# Substitutions in a nanobody directed at an Actinomyces TY-Chap domain

The target is a TY-Chap N-terminal domain-containing protein from Actinomyces, possibly represented here by a single domain. The site consists of several strands and their adjoining loops, including the C-terminal end of the chain.

Target sequence: MTSPSSDLPRLDEVVDLGSWSRFQPTLARFLDDAPSHLGNLTILLTAPAPVVTPQSLHQRWGLRSLLRRGPALAASQEVPGVVLTTRADGVEVDLPILDAAGAVLLAPQAQEELQALGWQQHTDVLARRLPDGASAAQAVARVLIEVLEVPHPADLDHLVTSMD

Starting nanobody: QVQLVESGGGLVQAGGTLKLSCAASGSIGIVLAMAWYRQAPGKQRELVASILLSDSPDYADSVKGRFTISKDNAENTLYLRMNSLKPEDTAVYYCKAILLGGSEADRYWGQGTQVTVSS

Structure prediction before any mutation:
Amino acid sequence: MTSPSSDLPRLDEVVDLGSWSRFQPTLARFLDDAPSHLGNLTILLTAPAPVVTPQSLHQRWGLRSLLRRGPALAASQEVPGVVLTTRADGVEVDLPILDAAGAVLLAPQAQEELQALGWQQHTDVLARRLPDGASAAQAVARVLIEVLEVPHPADLDHLVTSMD
Amino acid sequence: QVQLVESGGGLVQAGGTLKLSCAASGSIGIVLAMAWYRQAPGKQRELVASILLSDSPDYADSVKGRFTISKDNAENTLYLRMNSLKPEDTAVYYCKAILLGGSEADRYWGQGTQVTVSS
Repeated sequence: MTSPSSDLPRLDEVVDLGSWSRFQPTLARFLDDAPSHLGNLTILLTAPAPVVTPQSLHQRWGLRSLLRRGPALAASQEVPGVVLTTRADGVEVDLPILDAAGAVLLAPQAQEELQALGWQQHTDVLARRLPDGASAAQAVARVLIEVLEVPHPADLDHLVTSMD
Repeated sequence: QVQLVESGGGLVQAGGTLKLSCAASGSIGIVLAMAWYRQAPGKQRELVASILLSDSPDYADSVKGRFTISKDNAENTLYLRMNSLKPEDTAVYYCKAILLGGSEADRYWGQGTQVTVSS
């Protein structure tokens, strides 16, 4: 039996991936407009390459070792991602810190950069709630460019899905 | 490669409490979101509660204040605590997950667990 989400568009049909300057306003418009006729959406954007090395973990590992009794966390070989979820009161933007195996997707410096931009840590996830599509798209574009260092929006893997 | 198994359903009198569990097993990637749905006979399946990657919950209006969704990442288990149950809550309850695995996100459903609330 097919899922209701089989009618959801591909992201590149509704968001312009041709440049960051076109990505942001078209993503903003989609986030504001689509929920009224598609329901609440979950959008996954993934970077084209991992951003963590074992060396980047060692730069910030010292404080965490005082709180842990086990071996140091390993760098993930998975790509980091940004998860956008629309709600009645805005858009939540989440970044997992760890992959499913517990390896690190976001180095401590990246985590600090996100916190400086307003993300708050909840367990192993950095989360930020934004009031509308424009503010969410701006925050997302900034993270992709400045923290995840994605060179071009066409380099993103993307998926639109729904819990509804 | 992922299986969701619900448990904890049963027969309960109105005003009672039940706690549903949904255990996830297999090659579990990152859990993007999880949710409980329910379906009464002859009705469409409806969202009851969802929980995001950040543990942020959301609820249908009909269950707000009575139901609590939570998850245990160490046990890969989703929960639904249902208090102040009403006959209108009678349905098969299904667990749903969106998991990031491999090259795409996959949606998985459990088999369902029956909840019957007698007046």

Structures and outcomes alike are computed, and no affinity has been measured. Numbering is sequential along each chain and follows no antibody scheme. Substitutions are always in the binder, and each design is made from and compared with the template, the best design so far.

## 1. G29S/S103T

G29 in CDR1 grazes target A100, while S103 in CDR3 has no steady partner. These substitutions are predicted to leave binding about as it is, and the template stands. Both positions remain peripheral, although binder S56 loses its hydrogen bond to target E92.

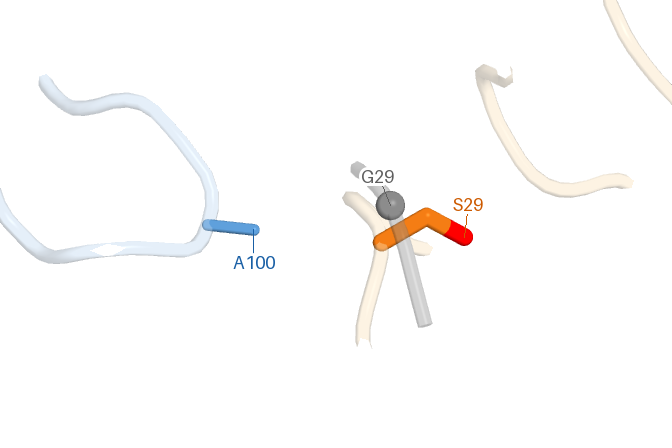
G29S beside target A100, with the old side chain gray, the new one orange and target residues blue. The close-ups each come from a single predicted structure, whose polar contacts are dashed; the text follows the consensus of the predictions, so the two can differ.

## 2. L52K/L100E

L52 in CDR2 packs against target T85, R87 and E92, and L100 in CDR3 against target L44. This binder should, by prediction, bind far less avidly than the template. No reliable pose emerges. Charge may be costly at either packing position, particularly a lysine beside target R87.

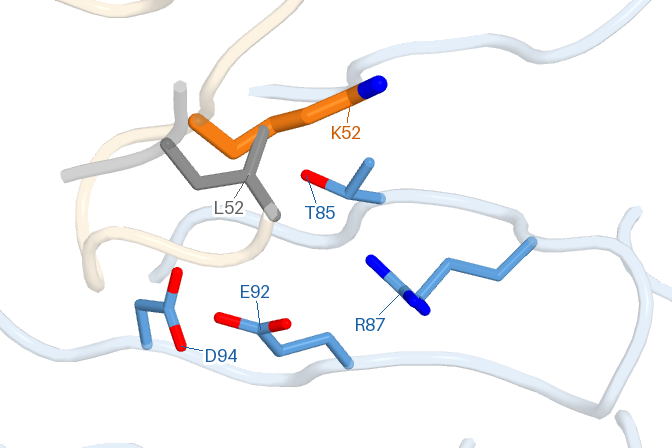
L52K with target T85, R87, E92 and D94.

## 3. I30S/D55N

I30 in CDR1 rests on target D99, and D55 in CDR2 brushes target T123. With these substitutions, the complex is expected to form less readily. S30 only skims target A100, N55 stays marginal, and binder L53 gains target V83. Either lost packing or lost charge could be responsible.

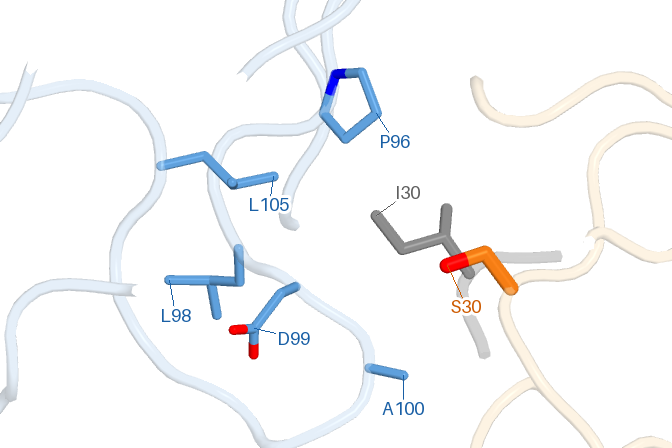
I30S with target P96, L98, D99 and A100.

## 4. S54D/D55L/S56Q

In CDR2, S54 hydrogen-bonds to target E92, D55 lies near target T123, and S56 bonds to target R87, E92 and R129. The prediction, in short, is much worse binding. The complex cannot be modelled with confidence. The small hydroxyl side chains probably suit this charged cluster, whereas aspartate at 54 could repel target E92.

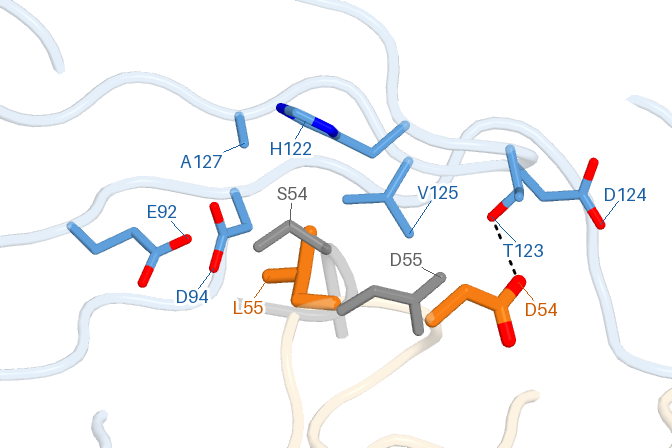
S54D and D55L with target E92, D94, H122 and T123.

## 5. I98Q/L100M

In CDR3, I98 lies against target T161 and M163, and L100 against target L44. The modelled variant binds about as strongly as the template, which is retained. Both replacements preserve the packing. Q98 adds a hydrogen bond to target T161 and binder R107 one to the backbone of target S162, without evident net benefit.

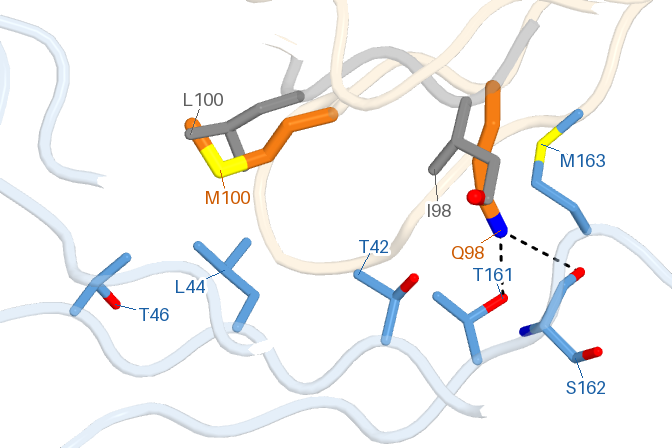
I98Q/L100M with target L44, T161 and M163.

## 6. L52I/S54D

L52 sits on target T85, R87 and E92, and S54 bonds to that same glutamate. The computed effect is to weaken binding greatly, and no dependable pose is found. S54D is shared with design 4, which suggests charge repulsion, although isoleucine's branching at 52 may also interfere.

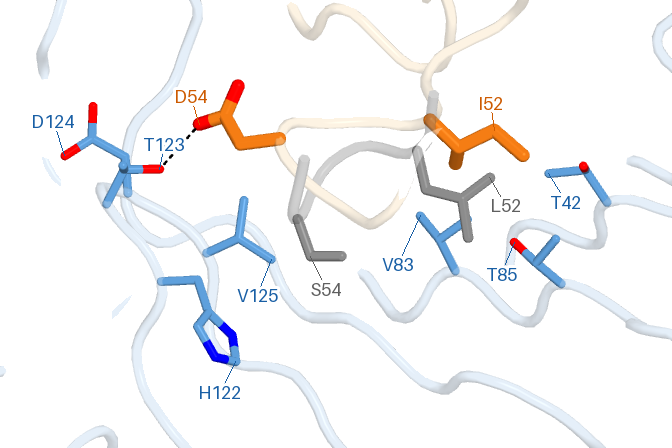
L52I/S54D with target V83, T85, H122 and V125.

## 7. A33V/L53M/R107E

A33 in CDR1 contacts target M163, L53 in CDR2 covers target P96 and V125, and R107 in CDR3 grazes target S5, T161 and S162. This binder is expected to bind more avidly, and it becomes the template. V33 additionally reaches target T42, and M53 target V83 and D94. E107 has no steady contact, while binder K96 bonds to the backbone of target S162. Fuller packing is a plausible cause, though no substitution is isolated.

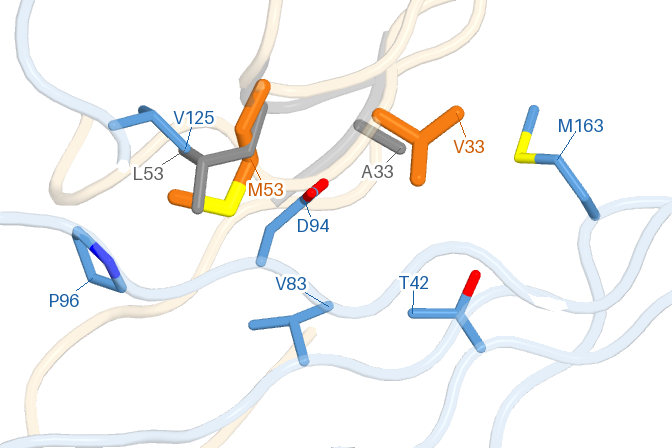
A33V and L53M with target T42, V83, D94, P96 and M163.

## 8. I30V/S56E/I98M

I30 packs against target D99 and A100, S56 bonds to target R87, E92 and R129, and I98 skims target T161 to M163. The complex is predicted to form far less readily. V30 contacts target P96 and D99, M98 contacts target T42 and T161, and E56 forms salt bridges with both arginines. These bridges may not compensate for replacing serine's hydrogen bonds and bringing a negative charge near target E92.

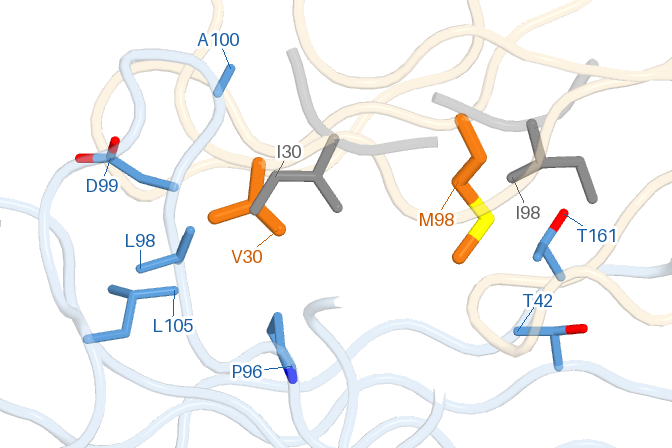
I30V and I98M with target T42, P96, D99 and T161.

## 9. S56D/P57D/K96Y

S56 bonds to the charged cluster, its neighbour P57 grazes target R87, and K96 in CDR3 bonds to the backbone of target S162. In brief, the models point to much worse binding. Without a trustworthy pose the cause is uncertain, but a third replacement of S56 again accompanies a large loss.

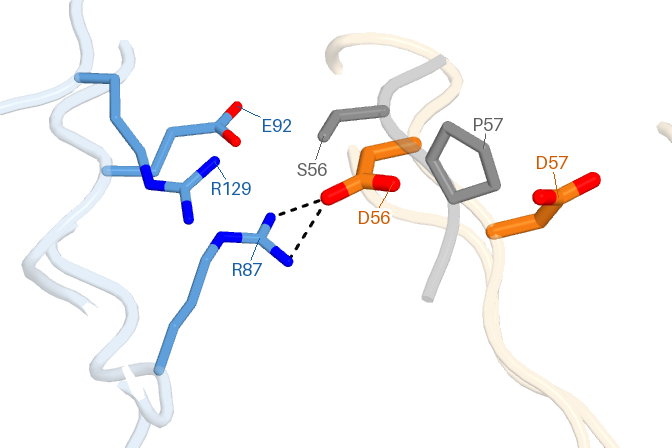
S56D and P57D with target R87, E92 and R129.

## 10. M53I/S103T

M53 spans target V83, D94, P96 and V125, while S103 has no stable contact. The variant probably binds less strongly, according to the prediction. I53 loses target V83, and T103 just reaches target V79. Since S103T was tolerated in design 1, the shorter, branched side chain at 53 is the likelier cause.

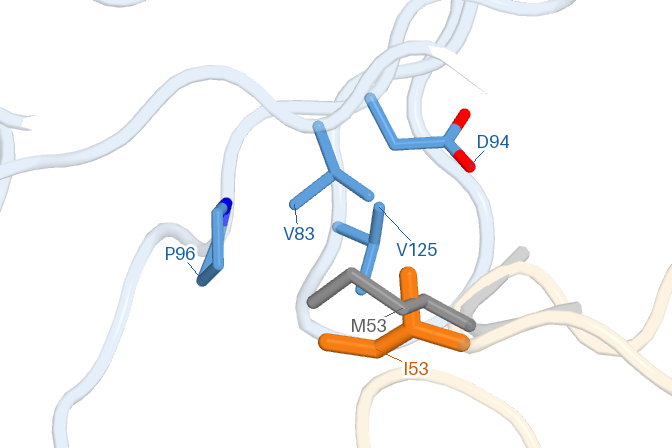
M53I with target V83, D94, P96 and V125.

## 11. I30G/I98L

I30 lies on target D99 and A100, and I98 lightly meets target T161 to M163. The pair is predicted to leave binding essentially unchanged, and is not kept. G30 has no steady contact, L98 packs against target M163, and binder K96 loses its backbone partner. Either the changes offset each other or position 30 contributes little, which would implicate D55N in design 3.

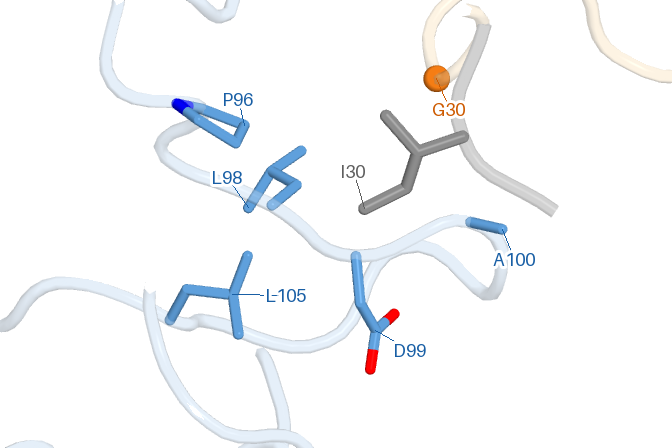
I30G with target P96, L98, D99 and A100.

## 12. I98V/A105L

In CDR3, I98 grazes target T161 to M163, and A105 contacts target L159. The modelled binder should bind more avidly, and it becomes the template. V98 settles on target T161, and binder L105 spans target L44 and L159. Binder L32 also gains target V83, and E107 hydrogen-bonds to target T161. Leucine probably covers this hydrophobic patch better than alanine does.

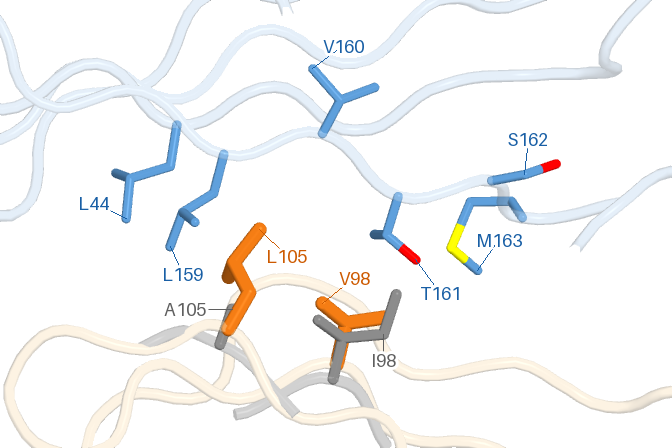
I98V/A105L with target L44, L159, V160 and T161.

## 13. S54Y/S103E

S54 bonds to target E92 and lies against target H122, while S103 brushes target L159. The complex is expected to form much less readily, and the pose is unreliable. Tyrosine may be too bulky for the serine's place, though the new charge at 103 cannot be excluded.

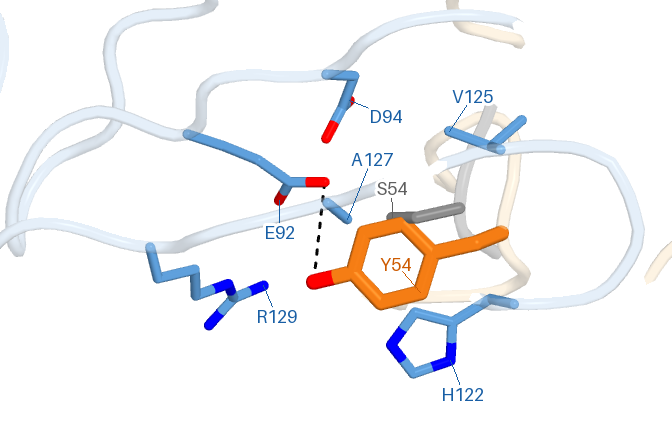
S54Y with target E92, D94, H122 and R129.

## 14. I30L/V33I/D58E

I30 contacts target D99 and A100, V33 contacts target M163, and D58 in CDR2 forms a salt bridge with target R87. The prediction here is better binding, and all three are carried forward. L30 shifts to target P96, and I33 retains target M163. E58 keeps the salt bridge and adds a hydrogen bond to the backbone of target A88. Its longer reach may help, but the credit cannot be divided.

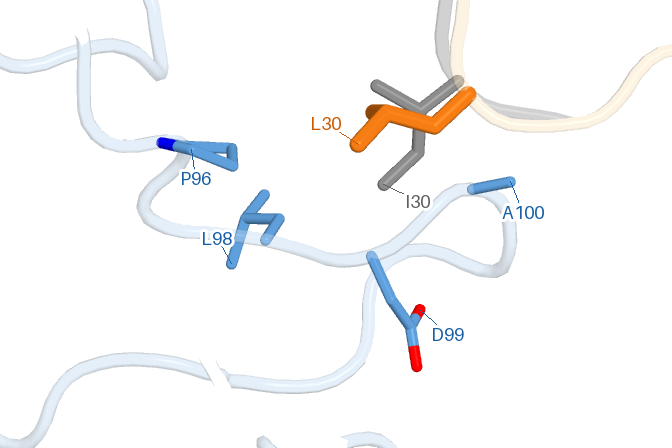
I30L with target P96, L98, D99 and A100.

## 15. L100A/G102K

In CDR3, L100 packs against target L44, and G102 has no steady partner. The variant is predicted to bind more strongly and becomes the template. Binder A100 only grazes target L44, K102 makes no lasting contact, and binder L105 regains packing on target L44. Alanine may leave room for that leucine, though the contacts explain the gain only in part.

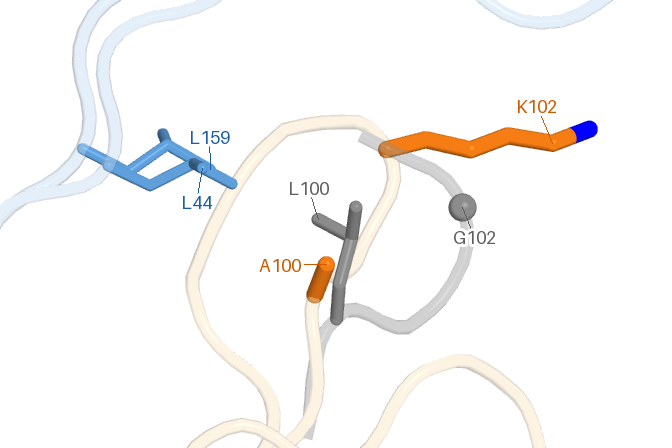
L100A/G102K with target L44 and L159.

## 16. M53I/L105P/E107K

M53 covers target D94, P96 and V125, binder L105 covers target L44 and L159 to T161, and E107 bonds to target T161. The expected effect is to weaken binding. I53 keeps its partners and K107 bonds to the backbone of target S162 and D164, but P105 has no steady contact. The uncovered hydrophobic patch probably outweighs the new hydrogen bonds, and M53I may contribute.

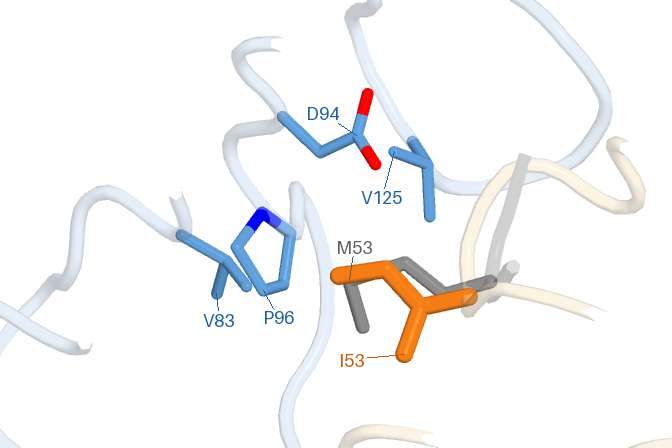
M53I with target V83, D94, P96 and V125.

## 17. P57T/V98L/S103T

P57 bonds through its backbone to target R87, V98 skims target T161 and M163, and S103 brushes target L159. By prediction, this binder should bind about as avidly as the template, which stays. T57 preserves the backbone bond, binder L98 packs against target T42 and T161, and T103 remains marginal. These positions appear tolerant of modest changes.

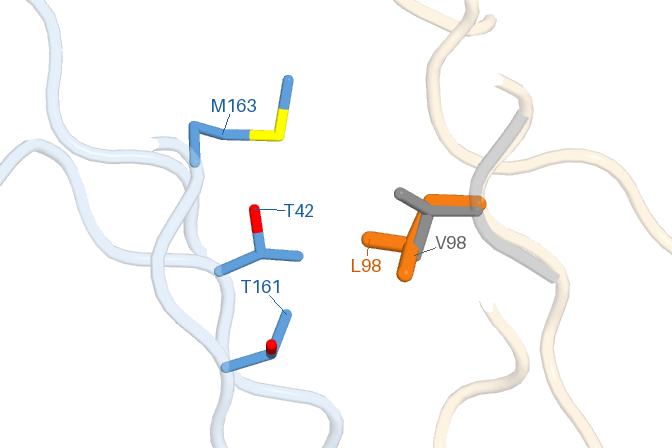
V98L with target T42, T161 and M163.

## 18. P57T/V98L/L105P

P57 bonds to target R87, V98 grazes target T161 and M163, and binder L105 lies across target L44 and L159 to T161. The complex is predicted to form far less readily. Positions 57 and 98 behave as in design 17, but P105 loses the patch and binder E58 its bond to target A88. That comparison points to L105P, which removes packing and may distort CDR3.

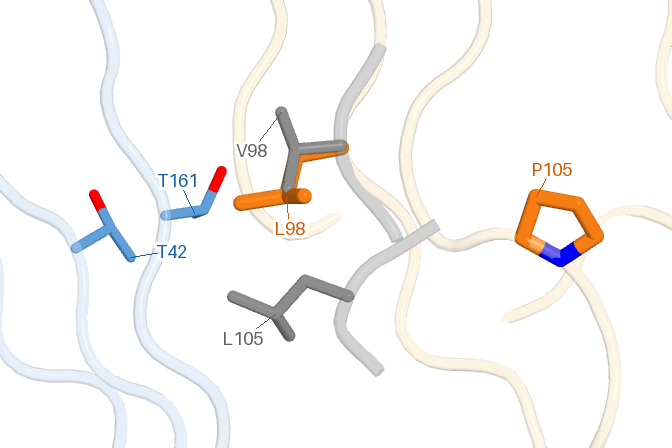
V98L/L105P with target T42 and T161, the old binder laid onto the new pose.

## What the target asks of a binder

The best design is design 15, which carries I30L/A33I/L53M/D58E/I98V/L100A/G102K/A105L/R107E. It is predicted to bind far better than the starting nanobody, with a confidently modelled interface.

Final sequence: QVQLVESGGGLVQAGGTLKLSCAASGSIGLVLIMAWYRQAPGKQRELVASILMSDSPEYADSVKGRFTISKDNAENTLYLRMNSLKPEDTAVYYCKAVLAGKSELDEYWGQGTQVTVSS

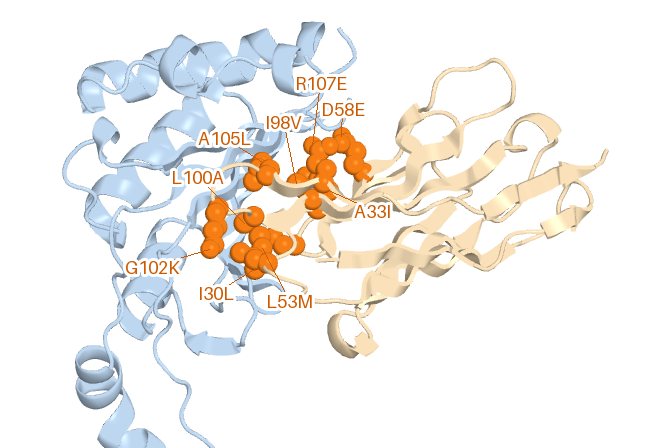
The final complex, with the target pale blue, the binder pale orange and side chains that differ from the start as orange spheres.

At the charged cluster of target R87, E92 and R129, the predictions favor serines at binder positions 54 and 56, flanked by leucine at 52 and an acidic residue at 58. Around it they favor hydrophobic packing: methionine at 53 over target P96 and V125, a branched aliphatic residue at 33 against target T42 and M163, and leucine at 105 across target L44 and L159 to T161. Framework Y37, never varied, holds target M163, and binder E107 adds a hydrogen bond to target T161.

Binder positions 30, 98, 100 and 103 are more permissive. The predictions argue against acidic or larger residues at 54 and 56, proline at 105, and probably isoleucine at 53 or any replacement of L52. A new salt bridge or hydrogen bond does not by itself ensure better predicted binding.